Replacements in an antibody Fv against a nuclear transport factor 2 family protein

The target is a nuclear transport factor 2 family protein from Gammaproteobacteria: MDESHCRHLIEHYLQAYNRFDIDAMLAVLAHNVRFENHSGGQLTMVTEGIDAFGELARQSAPLFREREQRLLELIFKDGVVLASIGWRGVFAQDIPDGPGAGTELALQGHSEFAFEDGRIVRIVDRS

The starting Fv, numbered sequentially along each chain: VH: QVQLVQSGAEVKKPGASVKVSCKAFGYTFIFSNIHWVRQAPGQGLEWVGWIIPEAGKTNYAQKFQGRVTMTRDTSISTAYMELSRLRSDDTAVYYCARDLPFFLFLNIWGQGTMVTVSS VL: DIQMTQSPSSVSASVGDRVTIACRASESVDDDLNWYQQRPGKAPQLLIYAASHLASGVPSRFSGSGSGTDFTLTINSLQPEDFATYYCQQDFDFPLTFGGGTKLEIK

However plausible they seem, the structures and binding effects described here are computed, not measured.

What does H:E54Y do? In CDR-H2, the glutamate lies against target V46. (H: and L: mark the antibody's heavy and light chains; target residues have no prefix.)

Prediction: The calculation favors this mutant, which becomes the parent, the design on which further replacements are made. The tyrosine keeps V46, adds T47 and A52, and hydrogen-bonds to the E48 backbone. Its ring probably covers this strand better than glutamate does, while still offering a polar tip.

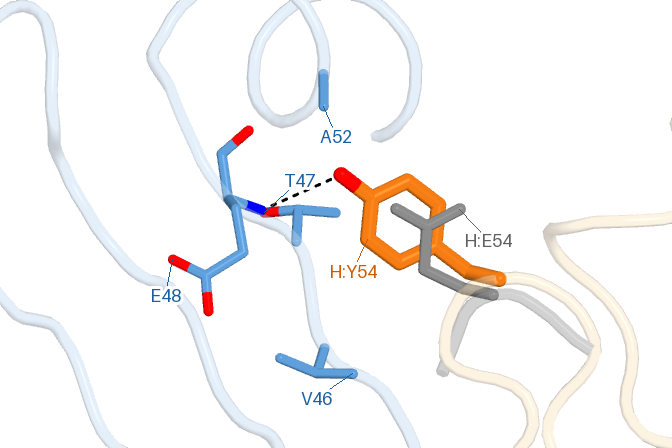
H:E54Y beside V46, T47, E48 and A52, with the old side chain gray, the new one orange and target residues blue. Each close-up shows one of several predicted models, with close polar atoms joined by dashes; some don't hold up in repeat predictions, and the text doesn't count them.

What about L:D31S, which removes a negative charge from a CDR-L1 position with no lasting target contact?

Prediction: Predicted affinity holds steady, and the parent stays. Serine does not engage the target either, which may be why the charge matters little.

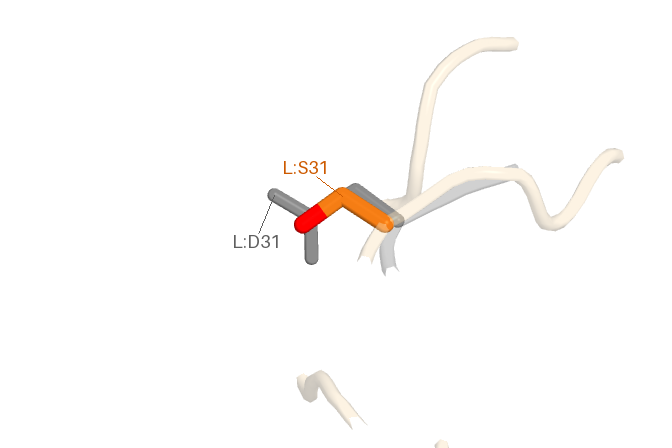
L:D31S, with no target residue near enough to show.

How does H:F31V fare? This CDR-H1 phenylalanine rests on E55, L56 and Q59 of a target helix.

Prediction: The mutant is far less likely to bind, by the model, and is dropped. Valine still touches L56 and Q59 but loses E55. A short, branched side chain seems a poor substitute for a broad ring against this helix.

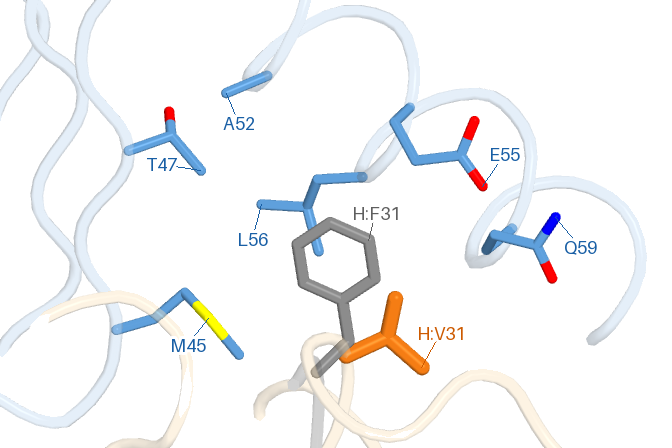
H:F31V with E55, L56, Q59 and nearby target residues.

Does L:A55S change anything in CDR-L2, where the alanine sits against target loop residue G98?

Prediction: It is expected neither to help nor to hurt, so alanine remains. Serine only grazes D97 and G98, and its hydroxyl apparently finds no useful partner.

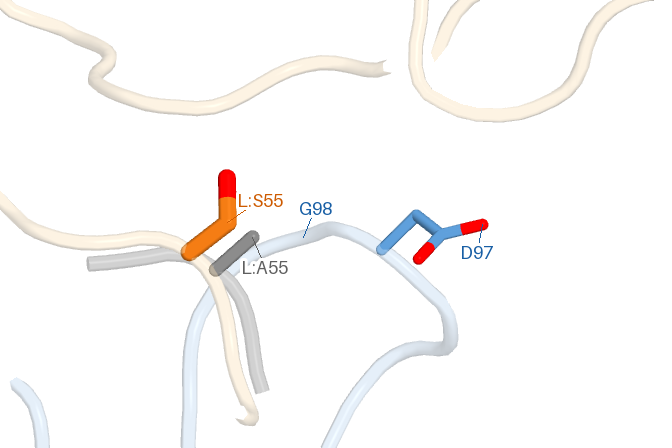
L:A55S next to D97 and G98.

What happens with H:F31S, which puts a small polar group in place of the ring on E55, L56 and Q59?

Prediction: Predicted affinity falls, and the parent keeps phenylalanine. Serine retains only Q59. Both replacements here suggest that the ring's coverage matters, though the contacts do not explain why serine costs less than valine.

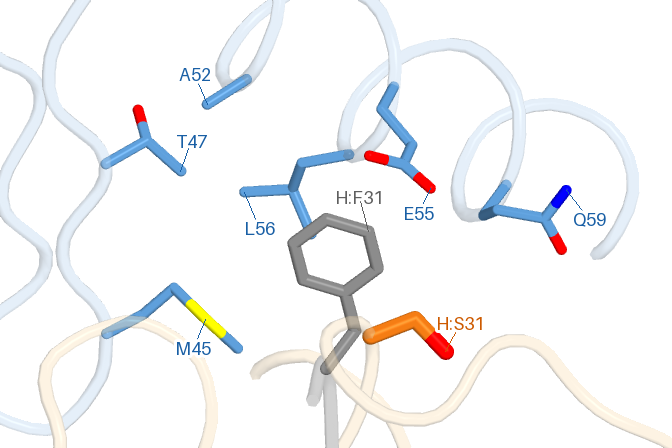
H:F31S facing E55, L56 and Q59.

What comes of L:S56Y in CDR-L2? The serine touches D94, hydrogen-bonds to the I95 backbone, and forms a backbone-to-backbone hydrogen bond with G98.

Prediction: The calculation has no real preference, and the parent is unchanged. Tyrosine keeps D94 and the G98 bond, which needs no particular side chain. It gains G100 but gives up the I95 bond, perhaps an even trade.

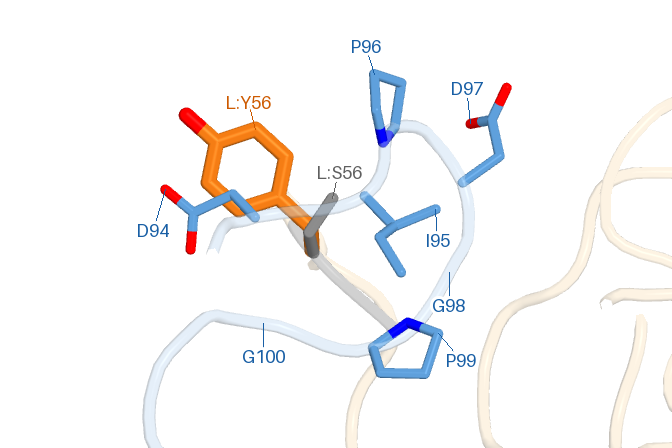
L:S56Y along the target loop from D94 to G100.

What is the effect of H:F103V, at a CDR-H3 phenylalanine nestled among F64, F91 and L105?

Prediction: The replacement is strongly disfavored by the calculation and is not kept. The mutant cannot be placed reliably on the target, so its contacts are unknown. Valine is probably too short to fill the hydrophobic patch that the ring occupies.

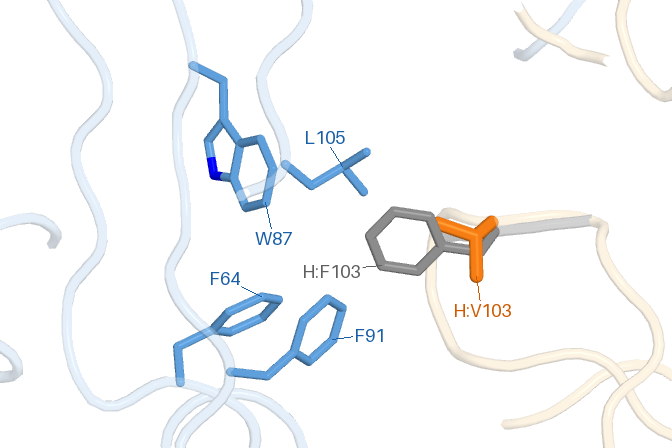
H:F103V with F64, W87, F91 and L105.

How does H:Y54K compare with the parent, whose tyrosine contacts V46, T47 and A52 and bonds to the E48 backbone?

Prediction: Lysine is expected to hurt, so tyrosine stays. The new side chain merely brushes V46, and the hydrogen bond is gone. Since glutamate and lysine both trail tyrosine, the site appears to prefer a ring to a flexible chain of either charge.

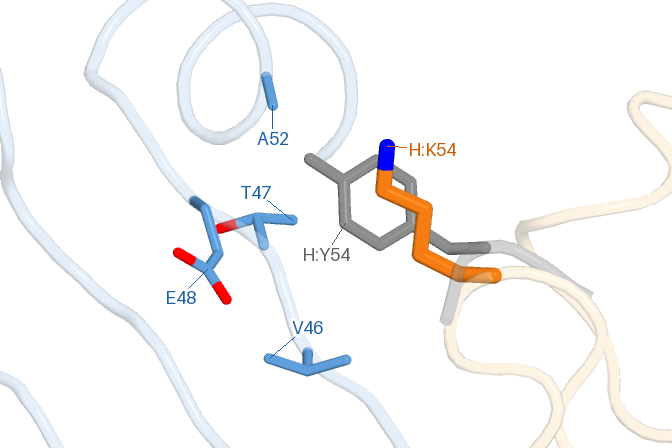
H:Y54K near V46, T47, E48 and A52.

What does H:P101L bring to CDR-H3, where the proline makes only glancing contact with M45?

Prediction: Predicted affinity rises, and this mutant becomes the parent, with H:E54Y retained. Leucine meets helix residues L56, S60 and L63, while H:F31 picks up M45. The gain need not come from those contacts, since removing proline may also let the loop's backbone settle more comfortably.

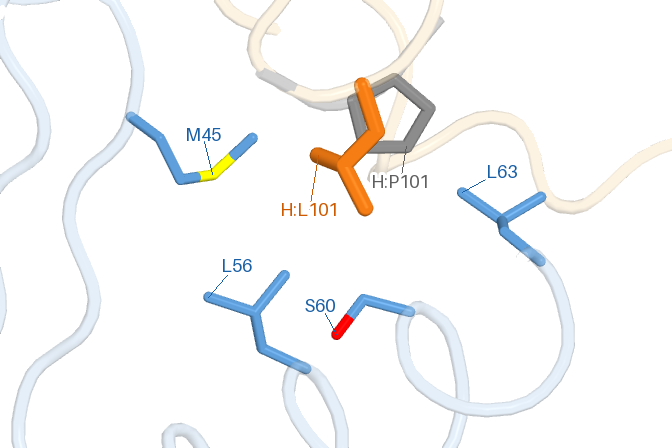
H:P101L with M45, L56, S60 and L63.

What follows from H:R98F? This arginine, at the base of CDR-H3, has no persistent contact with the target.

Prediction: By the model, binding becomes much less likely, and the mutant is set aside. No dependable bound arrangement emerges. Target contacts cannot explain the loss, but arginine here often supports the shape of CDR-H3 and may do so in this antibody.

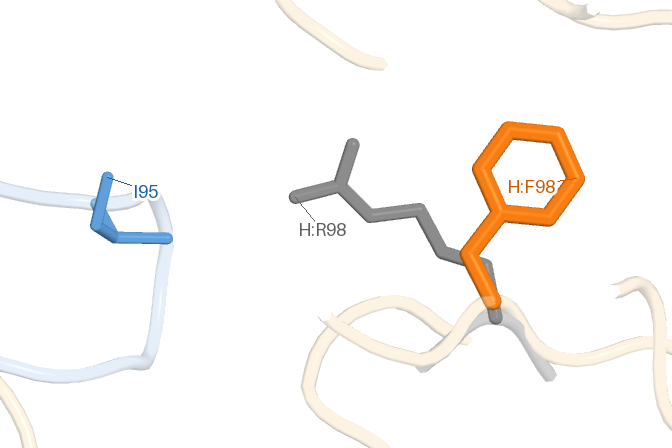
H:R98F with target residue I95.

And L:F94L, in CDR-L3, where the parent's ring leans on strand residues Q42 and T44?

Prediction: Predicted affinity falls sharply, so phenylalanine is retained. Leucine reaches Q42 but not T44. Hydrophobicity alone seems insufficient, and a flat ring may fit the strand better.

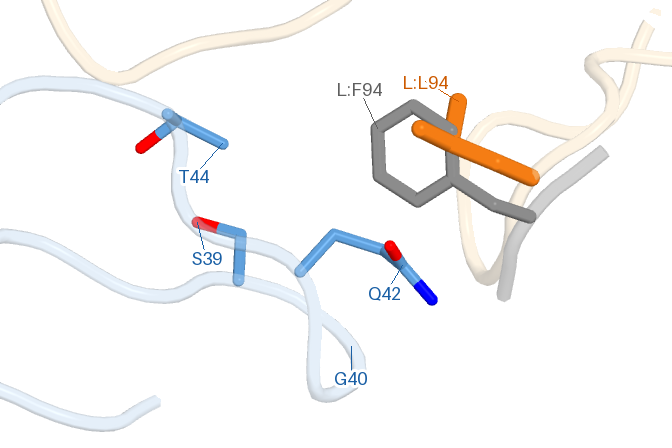
L:F94L beside S39, G40, Q42 and T44.

What if H:L101G removes the side chain that lies against L56, S60 and L63?

Prediction: Predicted affinity is about the same, and the parent keeps leucine. Glycine loses those helix contacts and only skims T44 and M45. This suggests that the earlier gain owes more to losing proline than to leucine's packing.

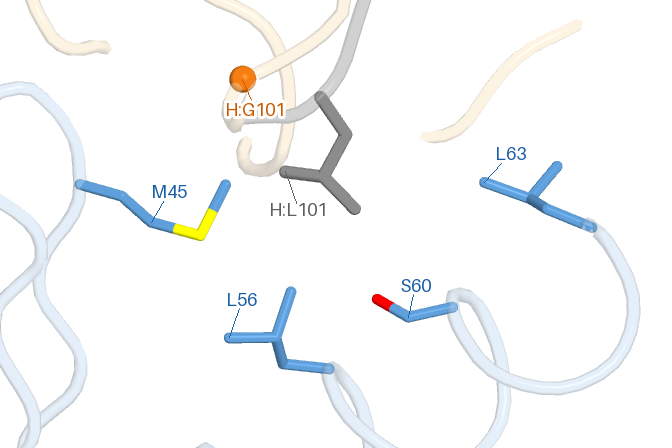
H:L101G with M45, L56, S60 and L63.

How does H:N33D turn out? The CDR-H1 asparagine hydrogen-bonds to the backbone of T44.

Prediction: This replacement is expected to hurt badly and is discarded. Aspartate loses the bond and scarcely reaches T44. Although similar in shape, it lacks asparagine's hydrogen-bond donor and probably leaves an unpaired charge against the strand.

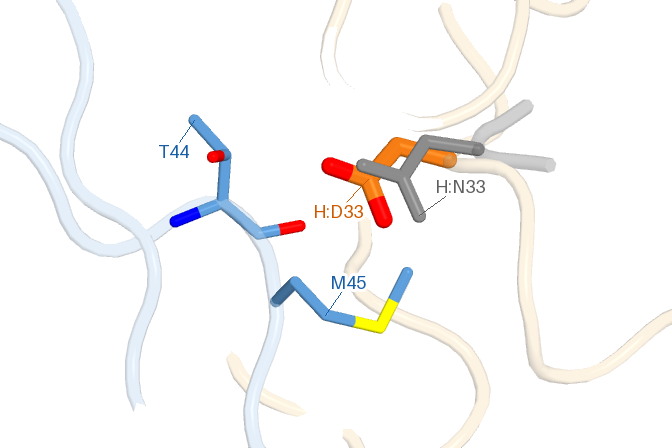
H:N33D next to T44 and M45.

What does H:D99N do at a CDR-H3 aspartate that makes no sustained target contact?

Prediction: The mutant is favored by the calculation and becomes the parent. Asparagine also stays off the target, although H:F102 gains contact with S60. Removing the charge may adjust the loop or ease the approach to an acidic target, but the contacts do not settle the cause.

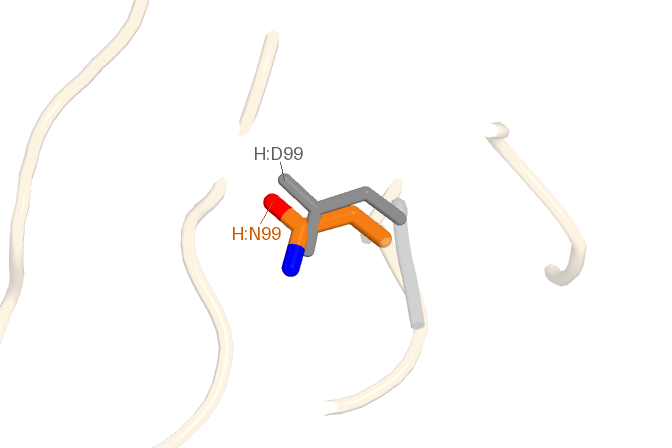
H:D99N, with no target residue close enough to draw.

The best design overall is H:E54Y/H:D99N/H:P101L, which the calculation strongly favors over the start: VH: QVQLVQSGAEVKKPGASVKVSCKAFGYTFIFSNIHWVRQAPGQGLEWVGWIIPYAGKTNYAQKFQGRVTMTRDTSISTAYMELSRLRSDDTAVYYCARNLLFFLFLNIWGQGTMVTVSS VL: DIQMTQSPSSVSASVGDRVTIACRASESVDDDLNWYQQRPGKAPQLLIYAASHLASGVPSRFSGSGSGTDFTLTINSLQPEDFATYYCQQDFDFPLTFGGGTKLEIK

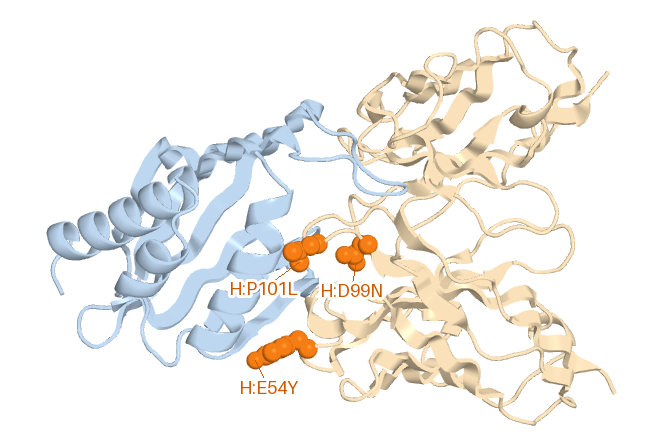
The whole final complex, with the target pale blue, the antibody pale orange and the side chains that differ from the start as orange spheres.

For this target, the predictions favor aromatic side chains at four sites: H:F31 on the helix bearing E55, L56 and Q59; H:Y54 along V46 and T47, with a bond to the E48 backbone; H:F103 among F64, F91 and L105; and L:F94 by Q42. They also favor a neutral amide at H:N33 for the T44 backbone. H:F102 sits against F35, N37, M45, L56 and S60, though no mutant tests it.

Within CDR-H3, the calculation prefers to keep H:R98, to have asparagine rather than aspartate at H:99, and to replace proline at H:101, where leucine and glycine do about equally well. The replacements tried at L:D31, L:A55 and L:S56 make little predicted difference. The changes to avoid, by the model, are shrinking the four aromatic residues, placing a charge at H:54 or an acid at H:33, and putting phenylalanine at H:98.